Mutations in a minibinder against TraF

The target is the conjugal transfer protein TraF from Aliivibrio, possibly a single domain of it: PEGPQGPEGPQGPEGPSGPDESAILDDMNDSLNDMASEISQGGLTPSEIDDMQAELDDMQTELDALPDSPEKAGVQEDIDELNNFLEDLES

The starting binder is: SKKLIYELMRFNFRNIKKAEAKMKMLKARIASKKARYKATKGSASKEQQQQAQASIKADQQQYQKAKQSKKDVKKTLQSLKKKAAA

Structure prediction before any mutation:
């Protein structure tokens, strides 16, 4: 039988998100890019705009729970821009 | 609206750059993991070898996901460029 696993050596955790947070942020990026693609196609109904705004609100709540990182800041910027696009479409 | 089209083009271009940065980071991390695996394989347990190989494969899968995301965003950008020209 193999001996016990030694502890991983100390690595200073520096820089971006951990593995779980990175996967969550990647999924958010995918959703945001899909939303941008739908907006670019045009023809959104008011109900579809409302649905996207609700999705962005849900995403904002999930994002706020994540630790600060450059990836989080990038997702925040994209949420803000898509909200602006959707507000422009409503006006 | 041409304003919206140009703003969407900027959004997509920025996301292409985000995907490229992710791919660059993953390529470097994969290379580092492969070098460590090669250097330690002779003394590593079978379980340690399997864990190292799985870790490399996971990064390779993440790289391919980022590459596909870049491809998809580039298609949206190309569509927007056609709309801006029309």
């Amino acid at each position: 039988p193999e001996g016990p696993q030694g502890p991983e050596g100390p690595q200073g955790p520096e820089g971006p998100s951990g593995p779980d947070e990175s996967a969550i942020l990647d999924d958010m990026n995918d959703s945001l890019n899909d939303m941008a693609s739908e907006i670019s196609q045009g023809g959104l109904t008011p109900s579809e705009i409302d649905d996207m705004q609700a999705e962005l609100d849900d995403m904002q709540t999930e994002l706020d729970a994540l630790p600060d990182s450059p990836e989080k800041a990038g997702v925040q910027e994209d949420i803000d821009e898509l909200n602006n696009f959707l507000e422009d479409l409503e006006s | 609206s041409k304003k919206l089209i140009y703003e969407l083009m900027r959004f997509n271009f920025r996301n292409i750059k985000k995907a490229e940065a992710k791919m660059k980071m993953l390529k470097a991390r994969i290379a580092s993991k492969k070098a460590r695996y090669k250097a330690t394989k002779g003394s590593a347990s079978k379980e340690q070898q399997q864990q190292a190989q799985a870790s490399i494969k996971a990064d390779q899968q993440q790289y391919q996901k980022a590459k596909q995301s870049k491809k998809d965003v580039k298609k949206t950008l190309q569509s927007l460029k056609k709309k801006a020209a029309a």

Every structure and binding effect described here is predicted by computation, not measured.

The first candidate has lysine in place of Phe11 and histidine in place of Asn15, on the binder's first helix. Phe11 nestles among the target's Ala36, Asp78, Glu81, Leu82 and Phe85, while Asn15 meets target Asn33 and hydrogen-bonds to Asp78. The variant shows a large loss of predicted affinity against the starting design, with no dependable docking arrangement. A charge probably suits this partly hydrophobic site poorly, though either mutation could be responsible.

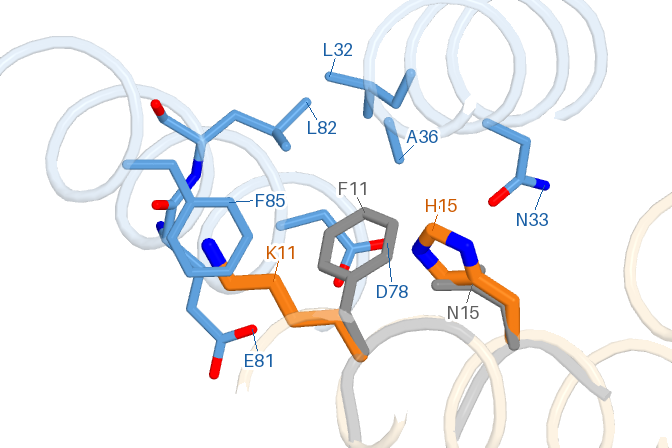
Lys11 and His15 overlaid on the earlier pose near target Asn33, Asp78 and Phe85, with old side chains gray, new ones orange and target residues blue. In every panel, a dashed line is a polar contact in that particular model; a bond that most other predictions lack is treated as absent in the text.

The next candidate puts serine in place of Asn15 and tyrosine in place of Ser69, a second-helix residue that grazes the target's Asp30 and Asn33. Prediction classes the mutant as strongly affinity-reducing, and its placement is uncertain. Serine may be too short to reach target Asp78, or tyrosine may crowd the interface.

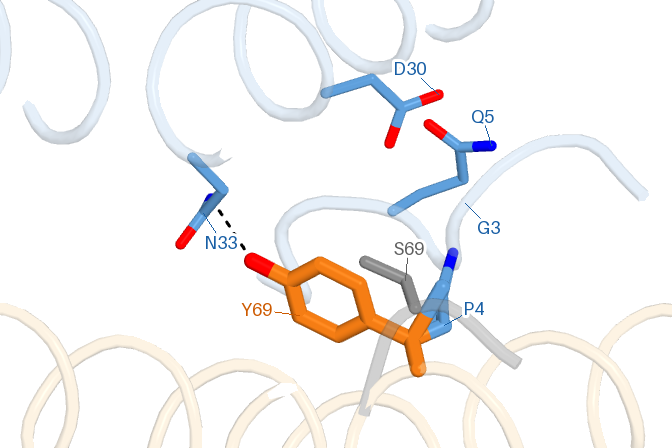
Tyrosine in place of Ser69, with target Asp30 and Asn33.

Another candidate combines threonine in place of Lys18, tyrosine in place of Ser45 and histidine in place of Ser69. Lys18, on the first helix, hydrogen-bonds to the backbone of target Gly74 and forms a salt bridge with Asp78; the binder's Ser45 lies in a loop without lasting contact. The binder is now predicted to bind much less readily, and no clear complex emerges. Losing a positive charge beside an acidic surface is one plausible cause.

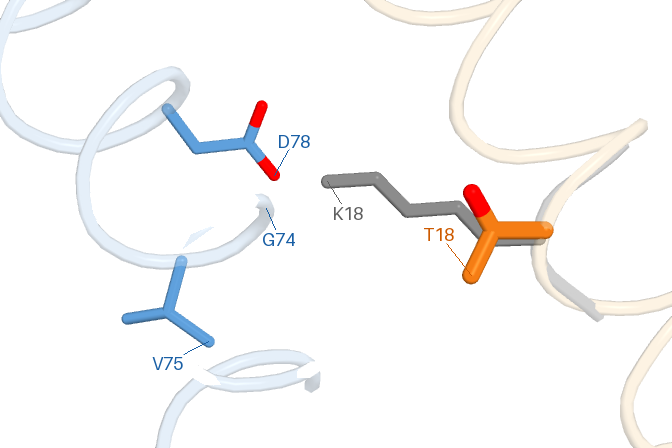
Threonine in place of Lys18, overlaid on the earlier pose with target Gly74 and Asp78.

Tyrosine in place of Phe11 comes next, with methionine in place of Lys83, which hydrogen-bonds from the second helix to the backbone of target Ser40. Predicted affinity falls steeply, and the binder has no well-defined position. Burying tyrosine's hydroxyl may be costly, and methionine cannot donate lysine's hydrogen bond.

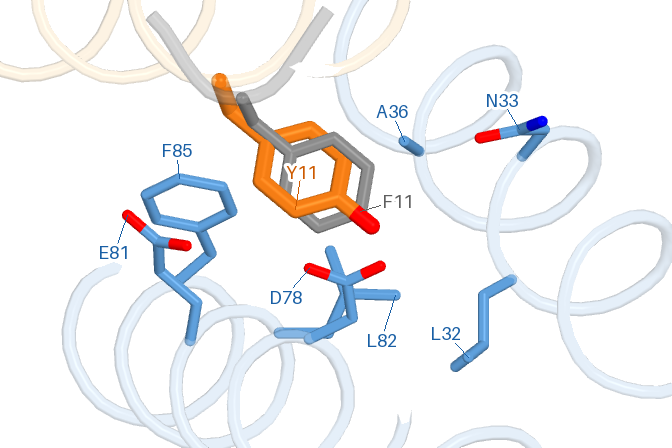
Tyrosine in place of Phe11, with target Ala36, Leu82 and Phe85.

The following candidate carries aspartate in place of Glu7 and glutamine in place of Arg29, both on the first helix. Glu7 rests against target Phe85, close to the similarly charged Asp88, while the binder's Arg29 has no regular partner. This mutant is computed to be affinity-enhancing and becomes the current lead. Asp7 keeps the Phe85 contact without approaching Asp88. The shorter side chain may ease repulsion, although its effect cannot be separated from that of Gln29, which stays off the target.

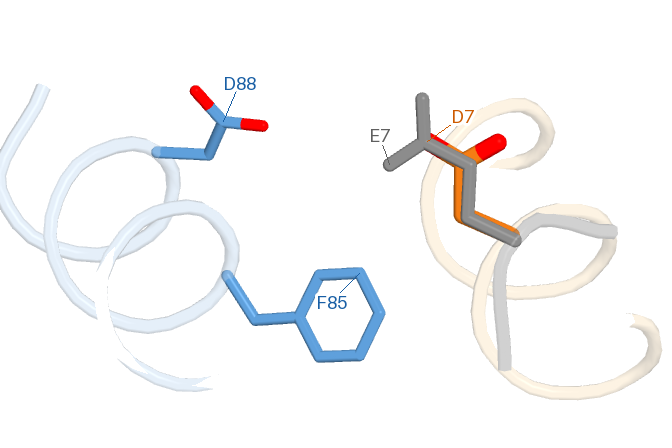
Aspartate in place of Glu7, with target Phe85 and Asp88.

The current lead then receives asparagine in place of Lys18 and glutamate in place of Lys83. These lysines bond to the target backbone at Gly74 and Ser40, respectively. The binder is now expected to bind far less readily and cannot be placed reliably. Asparagine cannot keep the salt bridge to target Asp78, and glutamate probably fares badly against so acidic a protein.

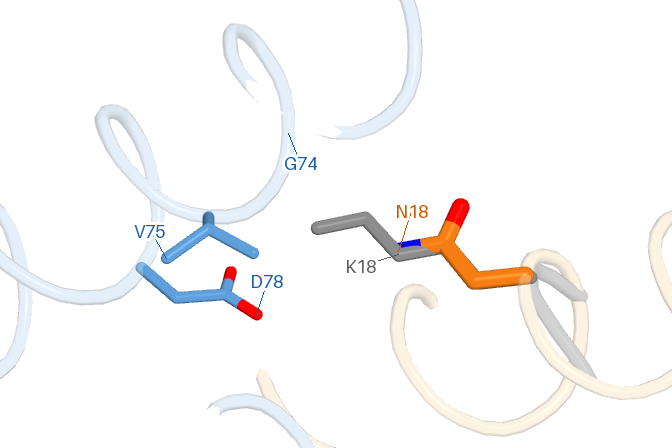
Asparagine in place of Lys18, overlaid on the earlier pose with target Gly74 and Asp78.

Next come lysine in place of Phe13, a first-helix residue outside the interface, and arginine in place of Lys65, which pairs from the second helix with target Asp27 and Asp30. The variant gains predicted affinity, and both mutations pass into the current lead. Arg65 keeps those salt bridges and also lies against target Asp26, while Lys13 remains unengaged. Arginine's broad guanidinium group may suit the aspartate cluster, though removing the phenylalanine could also help.

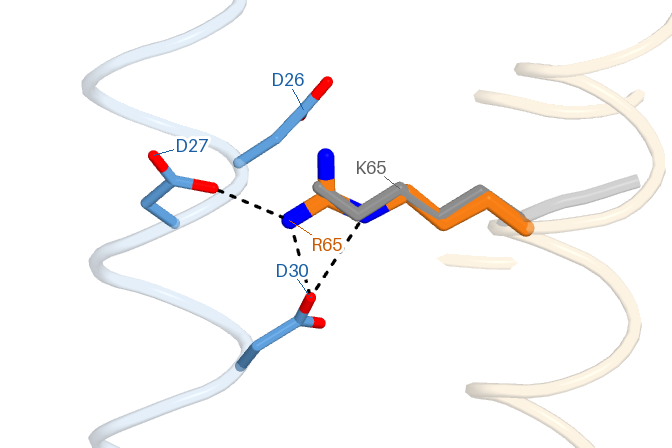
Arginine in place of Lys65, with target Asp26, Asp27 and Asp30.

A further candidate alters the second helix, with lysine in place of Glu47, phenylalanine in place of Ala58 and arginine in place of Gln62. Of the old residues only Gln62 reaches the target, brushing Asp26. The mutant is predicted to be affinity-enhancing and becomes the current lead. Phe58 rests on target Pro19, Arg62 meets target Ser22 and forms a salt bridge with Asp26, and the binder's Arg65 settles against target Asp27. The interface seems to benefit from ring-on-proline packing and further charge pairing. Lys47 makes no lasting contact but may improve overall charge complementarity.

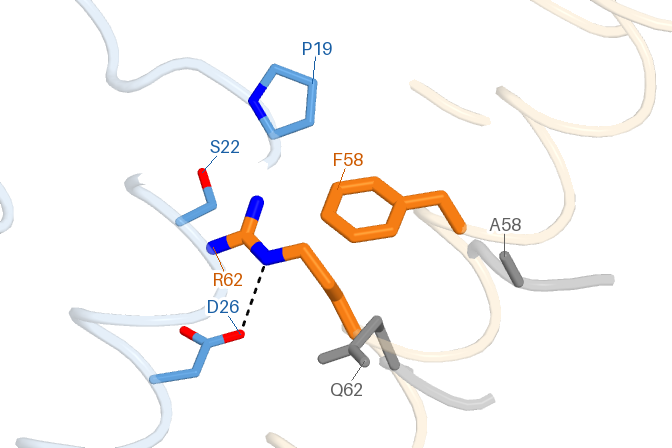
Arginine in place of Gln62 and phenylalanine in place of Ala58, with target Pro19, Ser22 and Asp26.

Arginine in place of Lys3, which skims target Asp88 from the first helix, is then combined with leucine in place of Phe11 and asparagine in place of Arg65. The binder is now modelled as binding much less readily, without a convincing bound arrangement. Leucine may fill the aromatic ring's site incompletely, and asparagine offers the target's aspartates no charge.

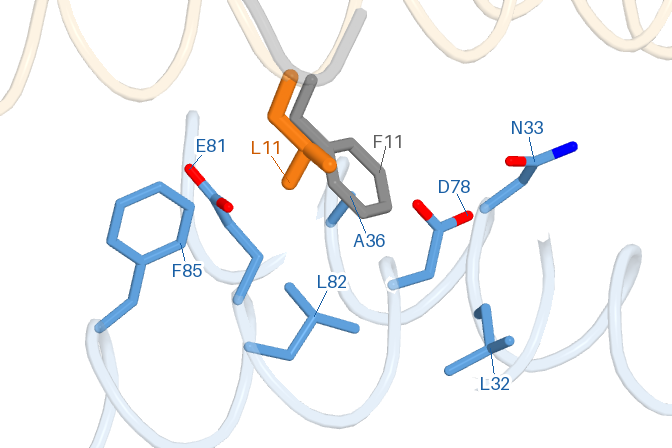
Leucine in place of Phe11, with target Ala36, Leu82 and Phe85.

Another candidate puts valine in place of Arg62 and isoleucine in place of Arg65, the partners of target Asp26, Asp27 and Asp30. The result is a large loss of predicted affinity. Val62 only brushes target Pro4 and Asp26, Ile65 touches Pro4, and the binder's Phe58 now meets target Pro4 and Gln5. These contacts apparently cannot replace the salt bridges.

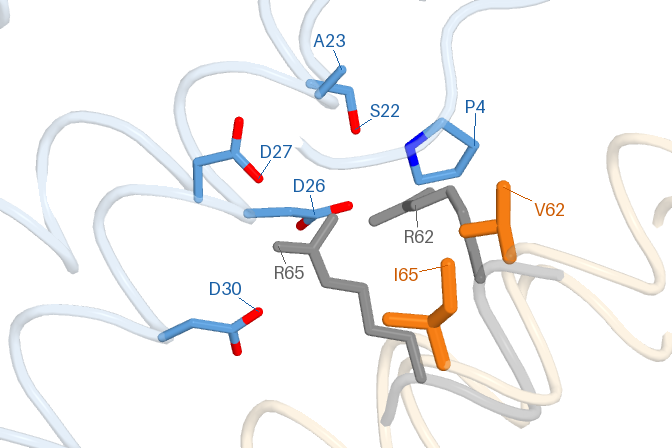
Valine in place of Arg62 and isoleucine in place of Arg65, with target Pro4, Asp26, Asp27 and Asp30.

The next has leucine in place of Asn12, tyrosine in place of Phe58 and alanine in place of Lys83. Asn12, on the first helix, has no regular partner, whereas the others touch target Pro19 and Ser40. Computation classes the mutant as affinity-reducing. Leu12 merely grazes target Ala36, Tyr58 leaves Pro19 and skims target Ala23, and Ala83 loses the backbone hydrogen bond. Trading definite contacts for glancing ones probably explains the decline.

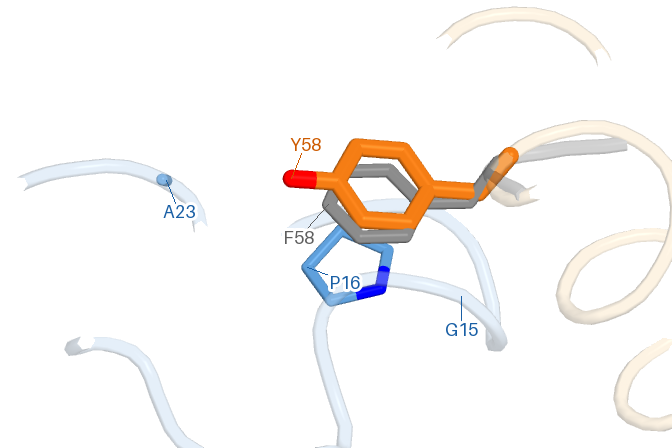
Tyrosine in place of Phe58, with the old binder overlaid on the new pose near target Pro16 and Ala23.

Tyrosine in place of Phe11 returns, alongside leucine in place of Arg65 and glutamine in place of Leu80, which leans from the second helix on target Ser40. The binder is now predicted to bind far less readily, and its location is unresolved. Polar groups at packing positions and a nonpolar group among acids could each contribute.

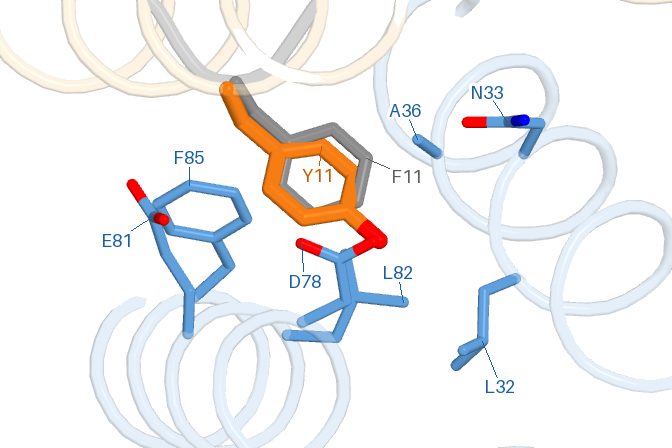
Tyrosine in place of Phe11, overlaid on the earlier pose with target Ala36, Leu82 and Phe85.

Another candidate places proline in place of Arg10, a first-helix salt-bridge partner of target Glu81, and glutamine in place of Asn15. The variant loses predicted affinity. Gln15 preserves the contacts with target Asn33 and Asp78, but Pro10 has no partner, and the binder's Arg14 no longer lies against target Glu77. The lost salt bridge and proline's tendency to disrupt helices are the likelier causes.

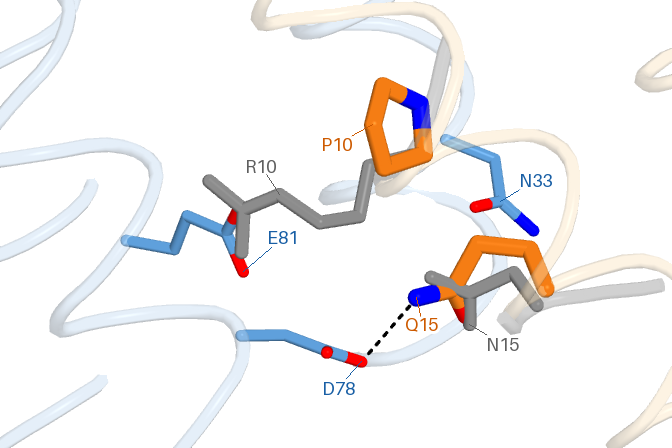
Proline in place of Arg10 and glutamine in place of Asn15, with target Asn33, Asp78 and Glu81.

Histidine in place of Asn15, phenylalanine in place of Lys18 and asparagine in place of Arg65 follow. In the current lead, Lys18 pairs with target Glu77 as well as Asp78. The mutant is predicted to be strongly affinity-reducing. His15 hydrogen-bonds to target Asn33 and Asp78, but Phe18 turns to target Asn29, and Asn65 disengages. The missing salt bridges probably outweigh the new contacts.

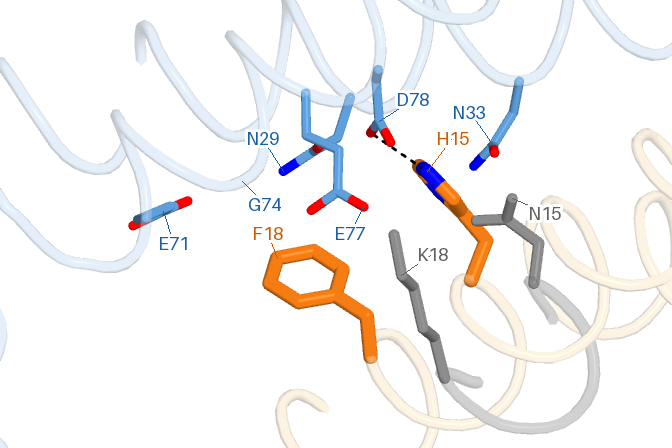
Histidine in place of Asn15 and phenylalanine in place of Lys18, with target Asn29, Asn33, Glu77 and Asp78.

The next candidate has glutamate in place of Asp7, beside target Phe85, glutamate in place of the unengaged Lys13, and glutamine in place of Asn15. The binder is expected to bind about as before, so the current lead stays. Gln15 again keeps asparagine's contacts, and the binder's Ser69 gains a hydrogen bond to target Asn33. Glu7 once more approaches target Asp88, suggesting that this repulsion is small or offset here.

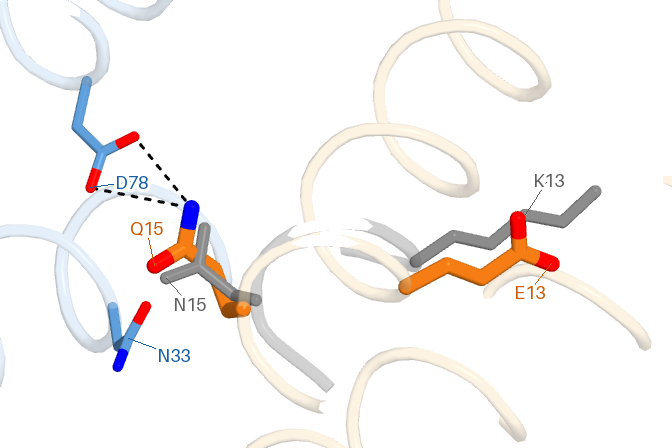
Glutamine in place of Asn15 and glutamate in place of Lys13, with target Asn33 and Asp78.

Tyrosine in place of Phe11 is also paired with proline in place of Arg65, changing the residues that face target Phe85 and the aspartate cluster. The variant shows a large predicted affinity loss, with no trustworthy docking. Proline removes salt bridges and may distort the second helix, adding to any cost of the hydroxyl.

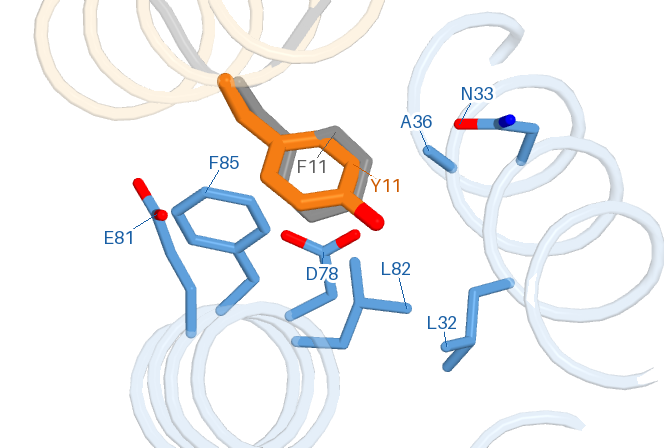
Tyrosine in place of Phe11, overlaid on the earlier pose with target Asp78, Leu82 and Phe85.

The best design carries Asp7, Lys13, Gln29, Lys47, Phe58, Arg62 and Arg65. It is predicted to bind far better than the starting design, through a confidently modelled interface.

Its sequence is: SKKLIYDLMRFNKRNIKKAEAKMKMLKAQIASKKARYKATKGSASKKQQQQAQASIKFDQQRYQRAKQSKKDVKKTLQSLKKKAAA

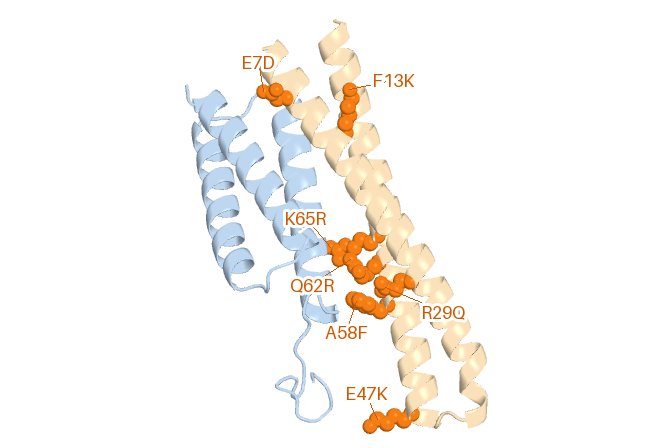
The final complex, with the target pale blue, the binder pale orange and side chains that differ from the start as orange spheres.

The predictions favor a binder that combines hydrophobic packing with positive charges facing TraF's acids. On the first helix, Leu4, Leu8 and Phe11 gather around target Phe85. Arg10, Arg14 and Lys18 serve the target patch of Glu77, Asp78 and Glu81, and Lys22 pairs with target Asp26. Position 15 suits a hydrogen-bonding amide, with glutamine apparently tolerated. On the second helix, the favored residues are phenylalanine at 58 against target Pro19, arginines at 62 and 65 for the target's Asp26, Asp27 and Asp30, and Leu80 and Lys83 beside target Ser40.

The predictions disfavor removing positive charge at binder positions 10, 18, 62, 65 or 83, putting proline in either helix, and replacing Phe11, even with tyrosine or leucine. Because every candidate carries several mutations, these preferences are inferred from combinations, and no single residue's share is established.